Mutating a Nanobody Against an ABM Domain

The target is an ABM domain-containing protein from Bacteroidota. Its site combines a helical stretch with the neighboring strand.

Target sequence: MKPATAFPLLLAGALLAYSCSRPAGKAPAAAPQNMMIRLSEIEIEPRYLAEYTAILREESASSVRLEPGVISIYPMQQQAAPQQIRILEIYASQEAYQAHLKTPHFQKYKTSTLPMVKALRLIDMQAIDPATMPALFRKLQR

Starting nanobody: DVQLQASGGGSVQAGGSLRLSCVASQNISRMNLLGWYRQVPGSQRERVALIFGDITSSAGSVEGRFTISRDNAKNSIYLQMNNLKPEDSAVYYCRASSSGDYWGQGTQVTVSS

Computed backbone of the complex, before any changes:
Amino acid sequence: MKPATAFPLLLAGALLAYSCSRPAGKAPAAAPQNMMIRLSEIEIEPRYLAEYTAILREESASSVRLEPGVISIYPMQQQAAPQQIRILEIYASQEAYQAHLKTPHFQKYKTSTLPMVKALRLIDMQAIDPATMPALFRKLQR
Amino acid sequence: DVQLQASGGGSVQAGGSLRLSCVASQNISRMNLLGWYRQVPGSQRERVALIFGDITSSAGSVEGRFTISRDNAKNSIYLQMNNLKPEDSAVYYCRASSSGDYWGQGTQVTVSS
């Protein structure tokens, strides 16, 4: 008797091995009253704008990909004054924010870019309609 | 409004040390970007050192000689200035950027050769 009758399962497993990637994990469900929401207003010295933007793009992408507690780091710039950066930051909790500050990718970002910053304001925000937020982000997945 | 009071300036010979202090009228633990700037007459203010949380940055001209720090319990920002040079002579200003942008009144540092 062969317990090797699981060979079809191994073949299915082997055929699925390269295709057995699960869908990318969904953003962690955050309790709305526990979320930390912030608008960062950053003015960048104009001579550093291109370098800063490249570093910010990499940091924001790394944070969202690597940290389940980072719901949003969404960087934007004013069209008429691109040195005026705005970042919509959403963390699952205060603890998620504190963990984010300790990551190597955030530390590298801040150490590299701090000399480029002319002004920085971090404005605490409160969601007016947190129940709609998940629906908004899901529209981008289509 | 946040009021910032800078102190600790004075006269010192080259190679000496000074520690500048800046006391804020409000809790600095919620202030996001703190720093020290300096200005000589006829020039623009230049950045000397910045601190965000525990992360610091210094201008290249003072790297390794000046250290910015903060003490949230004392609502204070510090600049430790070592191995001072005559070109460090300036009025030093502390700055806090939070929901607004606030400056101290300045403290004079004079370094003689």

Numbering runs sequentially along each chain, without an antibody scheme. The target's helical stretch spans Phe106 to Met116 and its strand Lys118 to Asp124, with Glu45 and Val117 in loops. All structures and effects described here are computed, with designs judged at their interface, and none is measured. Each round mutates the template, the best design so far.

Round 1 puts phenylalanine in place of the binder's Ile51, asparagine in place of Ile55 and tyrosine in place of Arg95. Ile51 grazes target Leu114, Ile55 rests on Gln107 and Lys110, and Arg95 hydrogen-bonds to the Lys118 backbone. Given these mutations, the model expects diminished binding. It finds no reliable pose, so the cause is uncertain, and the template stays.

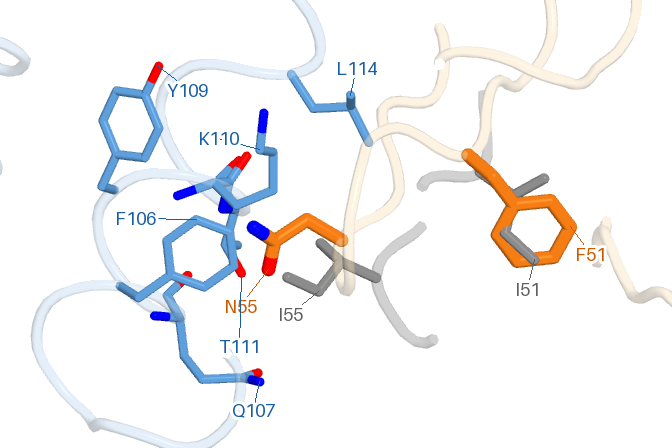
Asn55 and Phe51, laid onto the template's pose near target Lys110 and Leu114, with old side chains gray, new ones orange and target residues blue. Each close-up shows one of several predicted models, with close polar atoms joined by dashes; the description keeps to bonds found in a majority of the models.

Round 2 puts glutamate in place of Ser57, a CDR2 residue lying against target Leu114 and Pro115. Predicted binding drops sharply, and no dependable pose emerges. A larger, charged side chain probably suits this nonpolar patch poorly, since it would shed water without gaining a partner.

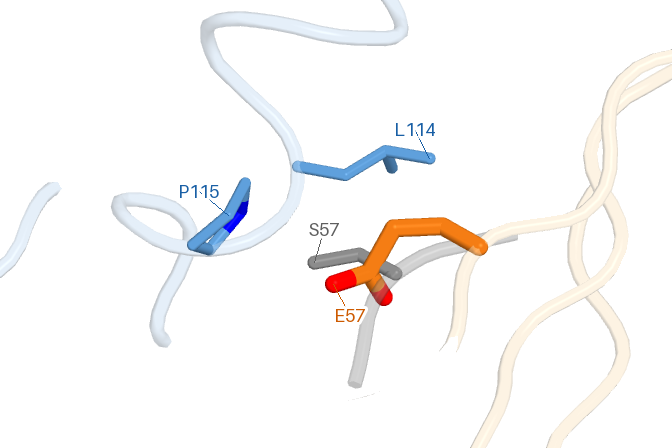
Glutamate in place of Ser57, with target Leu114 and Pro115.

Round 3 puts glutamine in place of Ser99, in CDR3, whose backbone hydrogen-bonds to target Arg121. There is reason to expect stronger binding. Gln99 keeps that bond and also packs against and hydrogen-bonds to Asp124, while binder Phe52 gains contact with Leu114. The longer amide side chain apparently reaches a partner that serine cannot. This variant becomes the template.

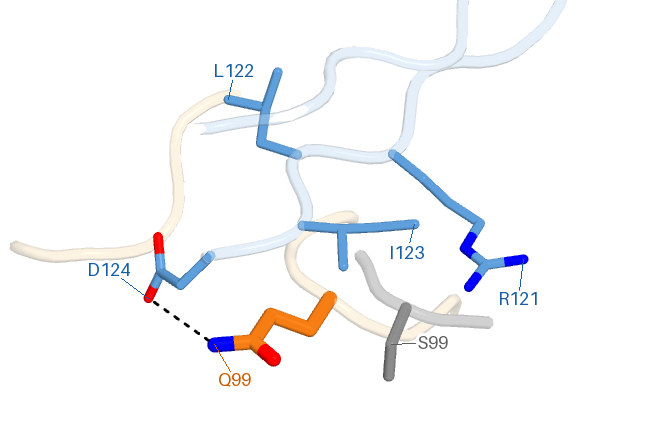
Glutamine in place of Ser99, beside target Arg121 to Asp124.

Round 4 puts aspartate in place of Asn32, leucine in place of Ile55 and serine in place of Gln99. Asn32, in CDR1, hydrogen-bonds to target Tyr97 and touches Leu122; Ile55 meets Gln107, Lys110 and Thr111; Gln99 holds Asp124. The predicted verdict is a badly impaired binder, with no trustworthy pose. Placing a charge beside Leu122 and giving up the Asp124 bond may both contribute.

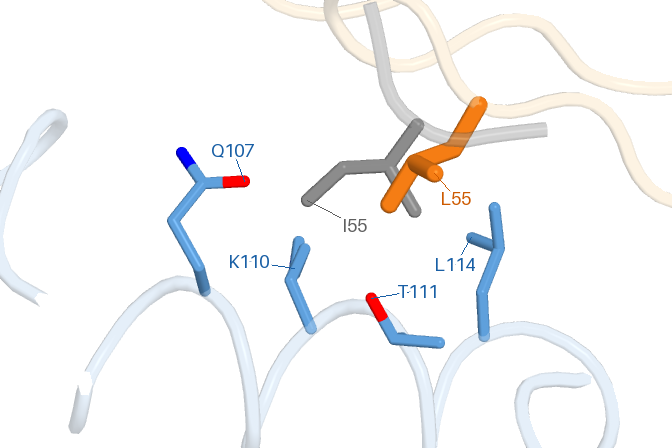
Leucine in place of Ile55, with target Gln107, Lys110, Thr111 and Leu114.

Round 5 puts leucine in place of Asn32, tyrosine in place of Leu33 and methionine in place of Ile55. Leu33 sits on target Leu120, and the other two have the contacts just described. With these in place, modelled binding falls steeply and the pose is unresolved. Tyrosine may be too bulky against the strand, although its effect is not isolated.

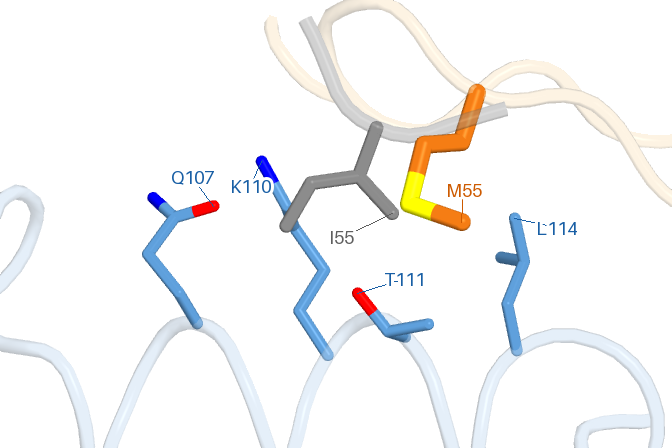
Methionine in place of Ile55, near target Gln107, Lys110 and Thr111.

Round 6 puts arginine in place of Phe52, which spans helix and strand by touching target Phe106, Lys110, Leu114 and Leu120. The variant is predicted to bind far more loosely than the template. Arg52 retains only Lys110 and Leu120, and Gln99 stops packing on Asp124, although binder Ser97 gains a hydrogen bond to the Leu120 backbone. In this template, arginine seems unable to replace the ring's nonpolar coverage.

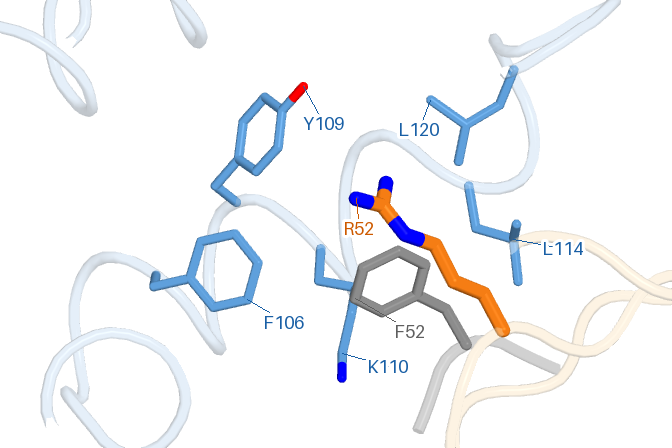
Arginine in place of Phe52, among target Phe106, Lys110, Leu114 and Leu120.

Round 7 puts valine in place of Asn32, alanine in place of Ser57 and arginine in place of Gly100. Asn32 meets target Tyr97 and Leu122, Ser57 touches Leu114, and Gly100 has no steady partner. Given these mutations, the model expects improved binding. Val32 gives up the Tyr97 bond but stays on Leu122, Ala57 covers Leu114 and Pro115, and Arg100 merely brushes Arg121. Elsewhere, binder Tyr37 bonds to the Lys118 backbone, Leu50 reaches Val117, and Ile55 trades Gln107 for Leu114. Small nonpolar groups plausibly suit these greasy surfaces, though the credit cannot be divided. All three mutations enter the template.

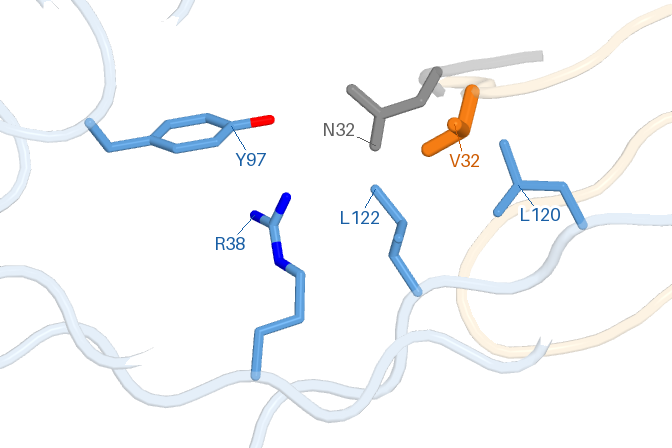
Valine in place of Asn32, with target Tyr97, Leu120 and Leu122.

Round 8 puts tyrosine in place of Phe52, leucine in place of Ile55 and serine in place of Gln99. Phe52 still spans helix and strand, Ile55 lies on target Lys110, Thr111 and Leu114, and Gln99 engages Ile123 and Asp124. Binding holds about steady in the model. Tyr52 loses only Phe106, Leu55 keeps the same partners, and Ser99 touches just Ile123. Some packing on Leu114 and Pro115 also disappears. The conservative CDR2 changes seem tolerated, but the contacts do not explain why losing Asp124 costs so little here. The template is unchanged.

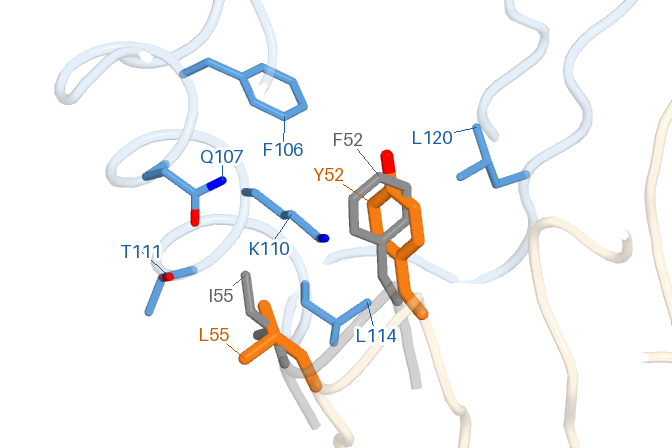
Tyr52 and Leu55 replacing phenylalanine and isoleucine, near target Lys110, Leu114 and Leu120.

Round 9 puts proline in place of Leu50, glutamine in place of Phe52 and glutamine in place of Asp101. Leu50 covers target Leu114 and Val117, Phe52 lies between Phe106 and Leu120, and Asp101 forms a salt bridge with Arg121. There is reason to expect much weaker binding. Pro50 loses Val117, Gln52 contacts only Lys110, with a hydrogen bond, and Gln101 touches Arg121 without pairing charges. New bonds from binder Arg95 and Ser97 to the strand backbone apparently cannot offset the lost packing and salt bridge.

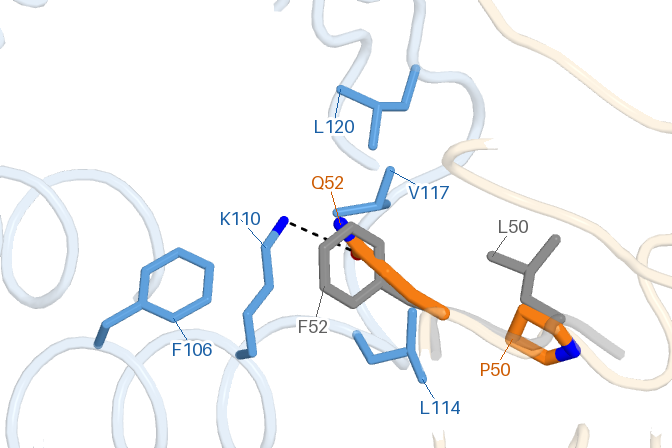
Gln52 and Pro50 replacing phenylalanine and leucine, with target Lys110, Leu114, Val117 and Leu120.

Round 10 puts glycine in place of Ser98, serine in place of Gln99 and glutamate in place of Asp101. These CDR3 residues hold the target's Leu122 backbone, Ile123 and Asp124, and Arg121, respectively. The model's verdict is an impaired binder. Gly98 and Ser99 both bond to the Leu122 backbone, but the hold on Asp124 is gone and Glu101 scarcely reaches Arg121. Glutamate keeps the charge, so its extra length may spoil the salt bridge geometry.

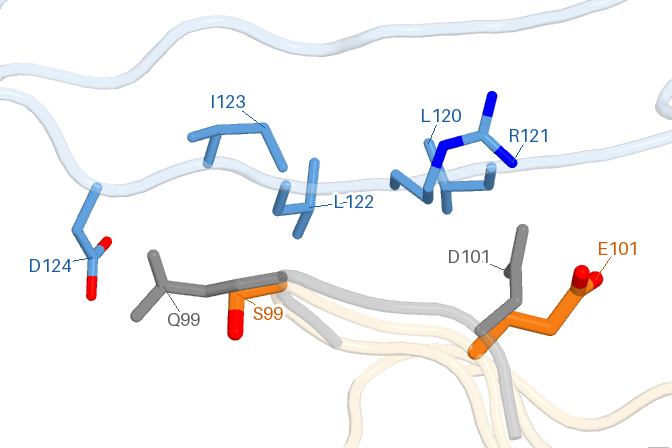
Ser99 and Glu101 replacing glutamine and aspartate, along target Leu120 to Asp124.

Round 11 puts glycine in place of Arg30, arginine in place of Phe52 and tyrosine in place of Ser58. Only Phe52 has steady contacts, with target Phe106, Lys110, Leu114 and Leu120. With these mutations in place, predicted binding rises. Arg52 keeps all but Phe106, Gly30 and Tyr58 stay clear of the target, and binder Arg47 stops packing on Pro115. Unlike in round 6, the arginine retains Leu114, so its value may depend on the surrounding residues, but the contacts do not explain the gain. All three are carried forward.

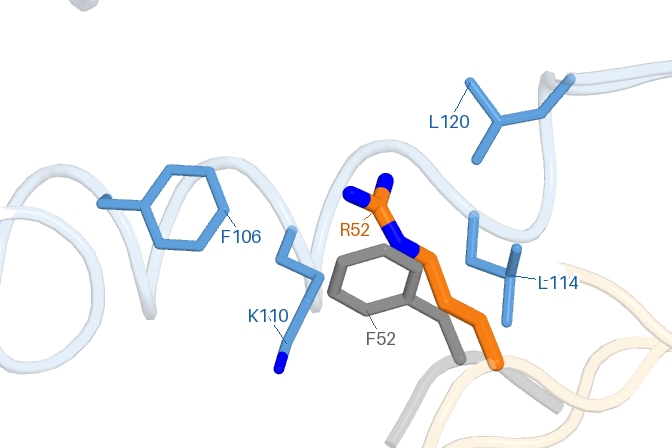
Arginine in place of Phe52, with target Phe106, Lys110, Leu114 and Leu120.

Round 12 puts serine in place of Leu33, threonine in place of Leu50 and histidine in place of Arg95. Leu33 packs against target Ala119 and Leu120, Leu50 against Leu114 and Val117, and Arg95 lies near the like charge of Arg121. This variant is likely, by prediction, to be far looser than the template, and it has no convincing pose. Shrinking both leucines to polar residues probably outweighs any relief of repulsion.

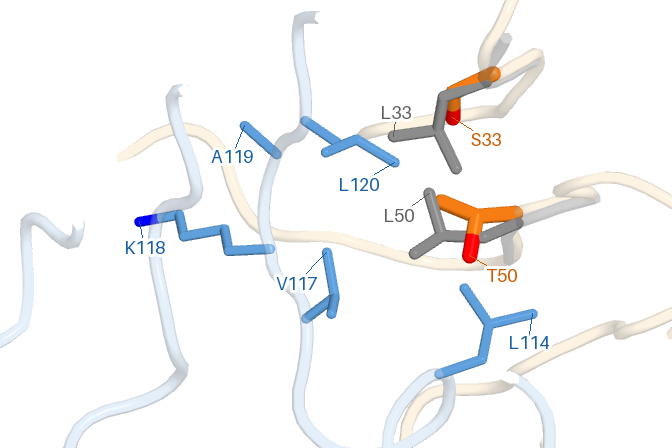
Ser33 and Thr50, laid onto the template's pose near target Leu114, Val117, Ala119 and Leu120.

Round 13 puts tyrosine in place of Leu33, lysine in place of Arg52 and threonine in place of Ser98. Leu33 and Arg52 share target Leu120, Arg52 also meets Lys110 and Leu114, and Ser98 pairs backbones with Leu122. Given these mutations, the model expects greatly diminished binding and cannot place the nanobody with confidence. Tyr33 recurs from round 5, making it a suspect without proving the case.

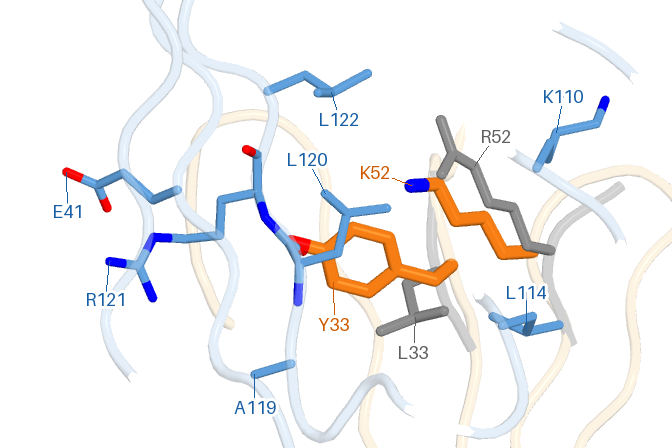
Tyr33 and Lys52, laid onto the template's pose near target Lys110, Leu114, Ala119 and Leu120.

Round 14 puts threonine in place of Ser29, a CDR1 residue with no lasting target contact. Computed binding holds steady. Thr29 is equally detached, so its added methyl group presumably has nothing to act on, and the template stands.

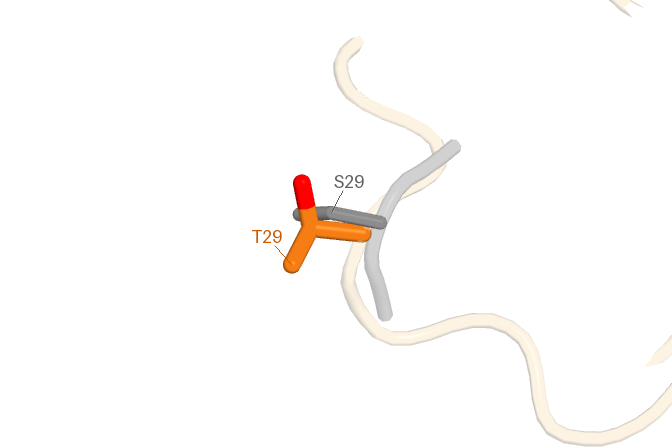
Threonine in place of Ser29, with no target residue near enough to draw.

Round 15 puts aspartate in place of Leu33, tyrosine in place of Leu50 and glutamate in place of Asp101. The leucines cover target Ala119, Leu120, Leu114 and Val117, while Asp101 pairs with Arg121. There is reason to expect far weaker binding, and no firm pose is found. A buried charge, a crowding ring and a misplaced carboxylate are all possible causes.

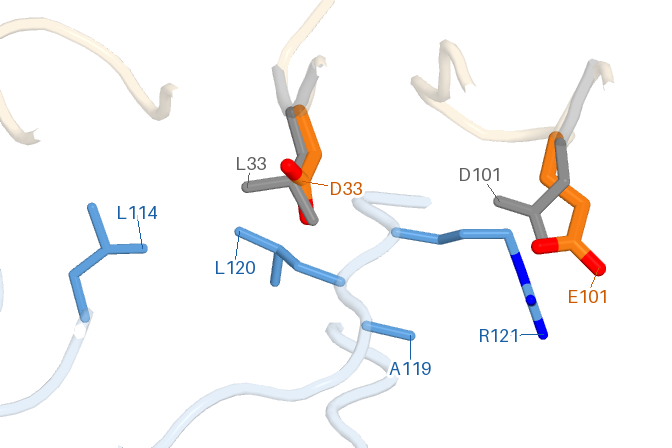
Asp33 and Glu101, laid onto the template's pose near target Ala119, Leu120 and Arg121.

Round 16 puts leucine in place of Ile55, asparagine in place of Thr56 and tyrosine in place of Ser97. Ile55 rests on target Lys110, Thr111 and Leu114, Thr56 skims Leu114, and Ser97 lightly touches Leu120 and Arg121. The predicted verdict is a severely impaired binder whose pose is uncertain. Since Leu55 is tolerated in round 8, suspicion falls more on the others, perhaps on tyrosine crowding the strand.

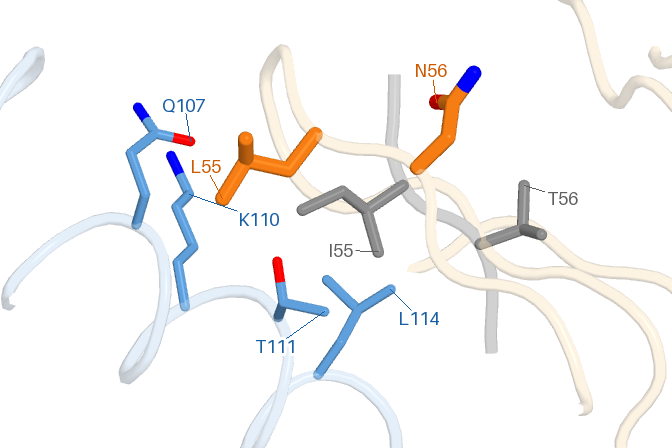
Leu55 and Asn56 replacing isoleucine and threonine, near target Lys110, Thr111 and Leu114.

The best design is that of round 11, carrying Gly30, Val32, Arg52, Ala57, Tyr58, Gln99 and Arg100. It is predicted to bind far better than the starting nanobody, with a confidently modelled interface.

Final nanobody: DVQLQASGGGSVQAGGSLRLSCVASQNISGMVLLGWYRQVPGSQRERVALIRGDITAYAGSVEGRFTISRDNAKNSIYLQMNNLKPEDSAVYYCRASSQRDYWGQGTQVTVSS

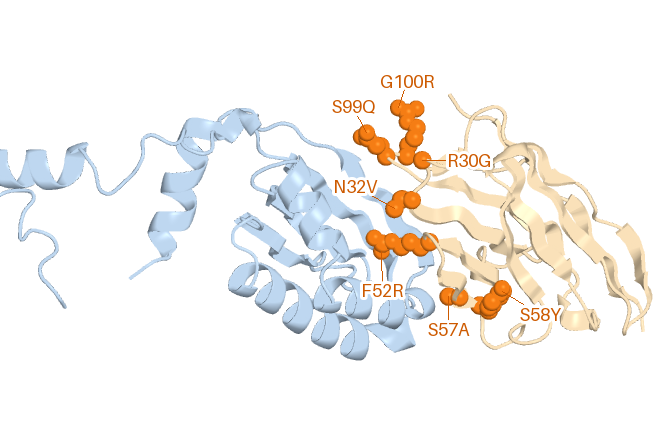
The final complex, with the target pale blue, the binder pale orange and side chains that differ from the start as orange spheres.

The predictions favor nonpolar cover over the target's Leu114, Pro115, Val117, Ala119, Leu120 and Leu122. The binder supplies it with valine at 32, leucines at 33 and 50, isoleucine or leucine at 55 and alanine at 57. Position 52 appears to need a large side chain reaching Lys110, Leu114 and Leu120 together, whether an aromatic ring or, in suitable surroundings, arginine.

Around this patch they favor well-placed polar partners. In CDR3, Ser98 pairs backbones with target Leu122, Gln99 reaches Asp124, and Asp101 forms a salt bridge with Arg121. In the framework, Tyr37 bonds to the Lys118 backbone, and Arg47 to Glu45 and the backbone of Pro115 and Val117.

The predictions disfavor glutamate at 57 and, on the first improved template, arginine alone at 52. Every variant replacing Leu33, Leu50 or Asp101 also fares worse, always alongside other mutations, so these residues are best kept even though their individual contributions remain uncertain.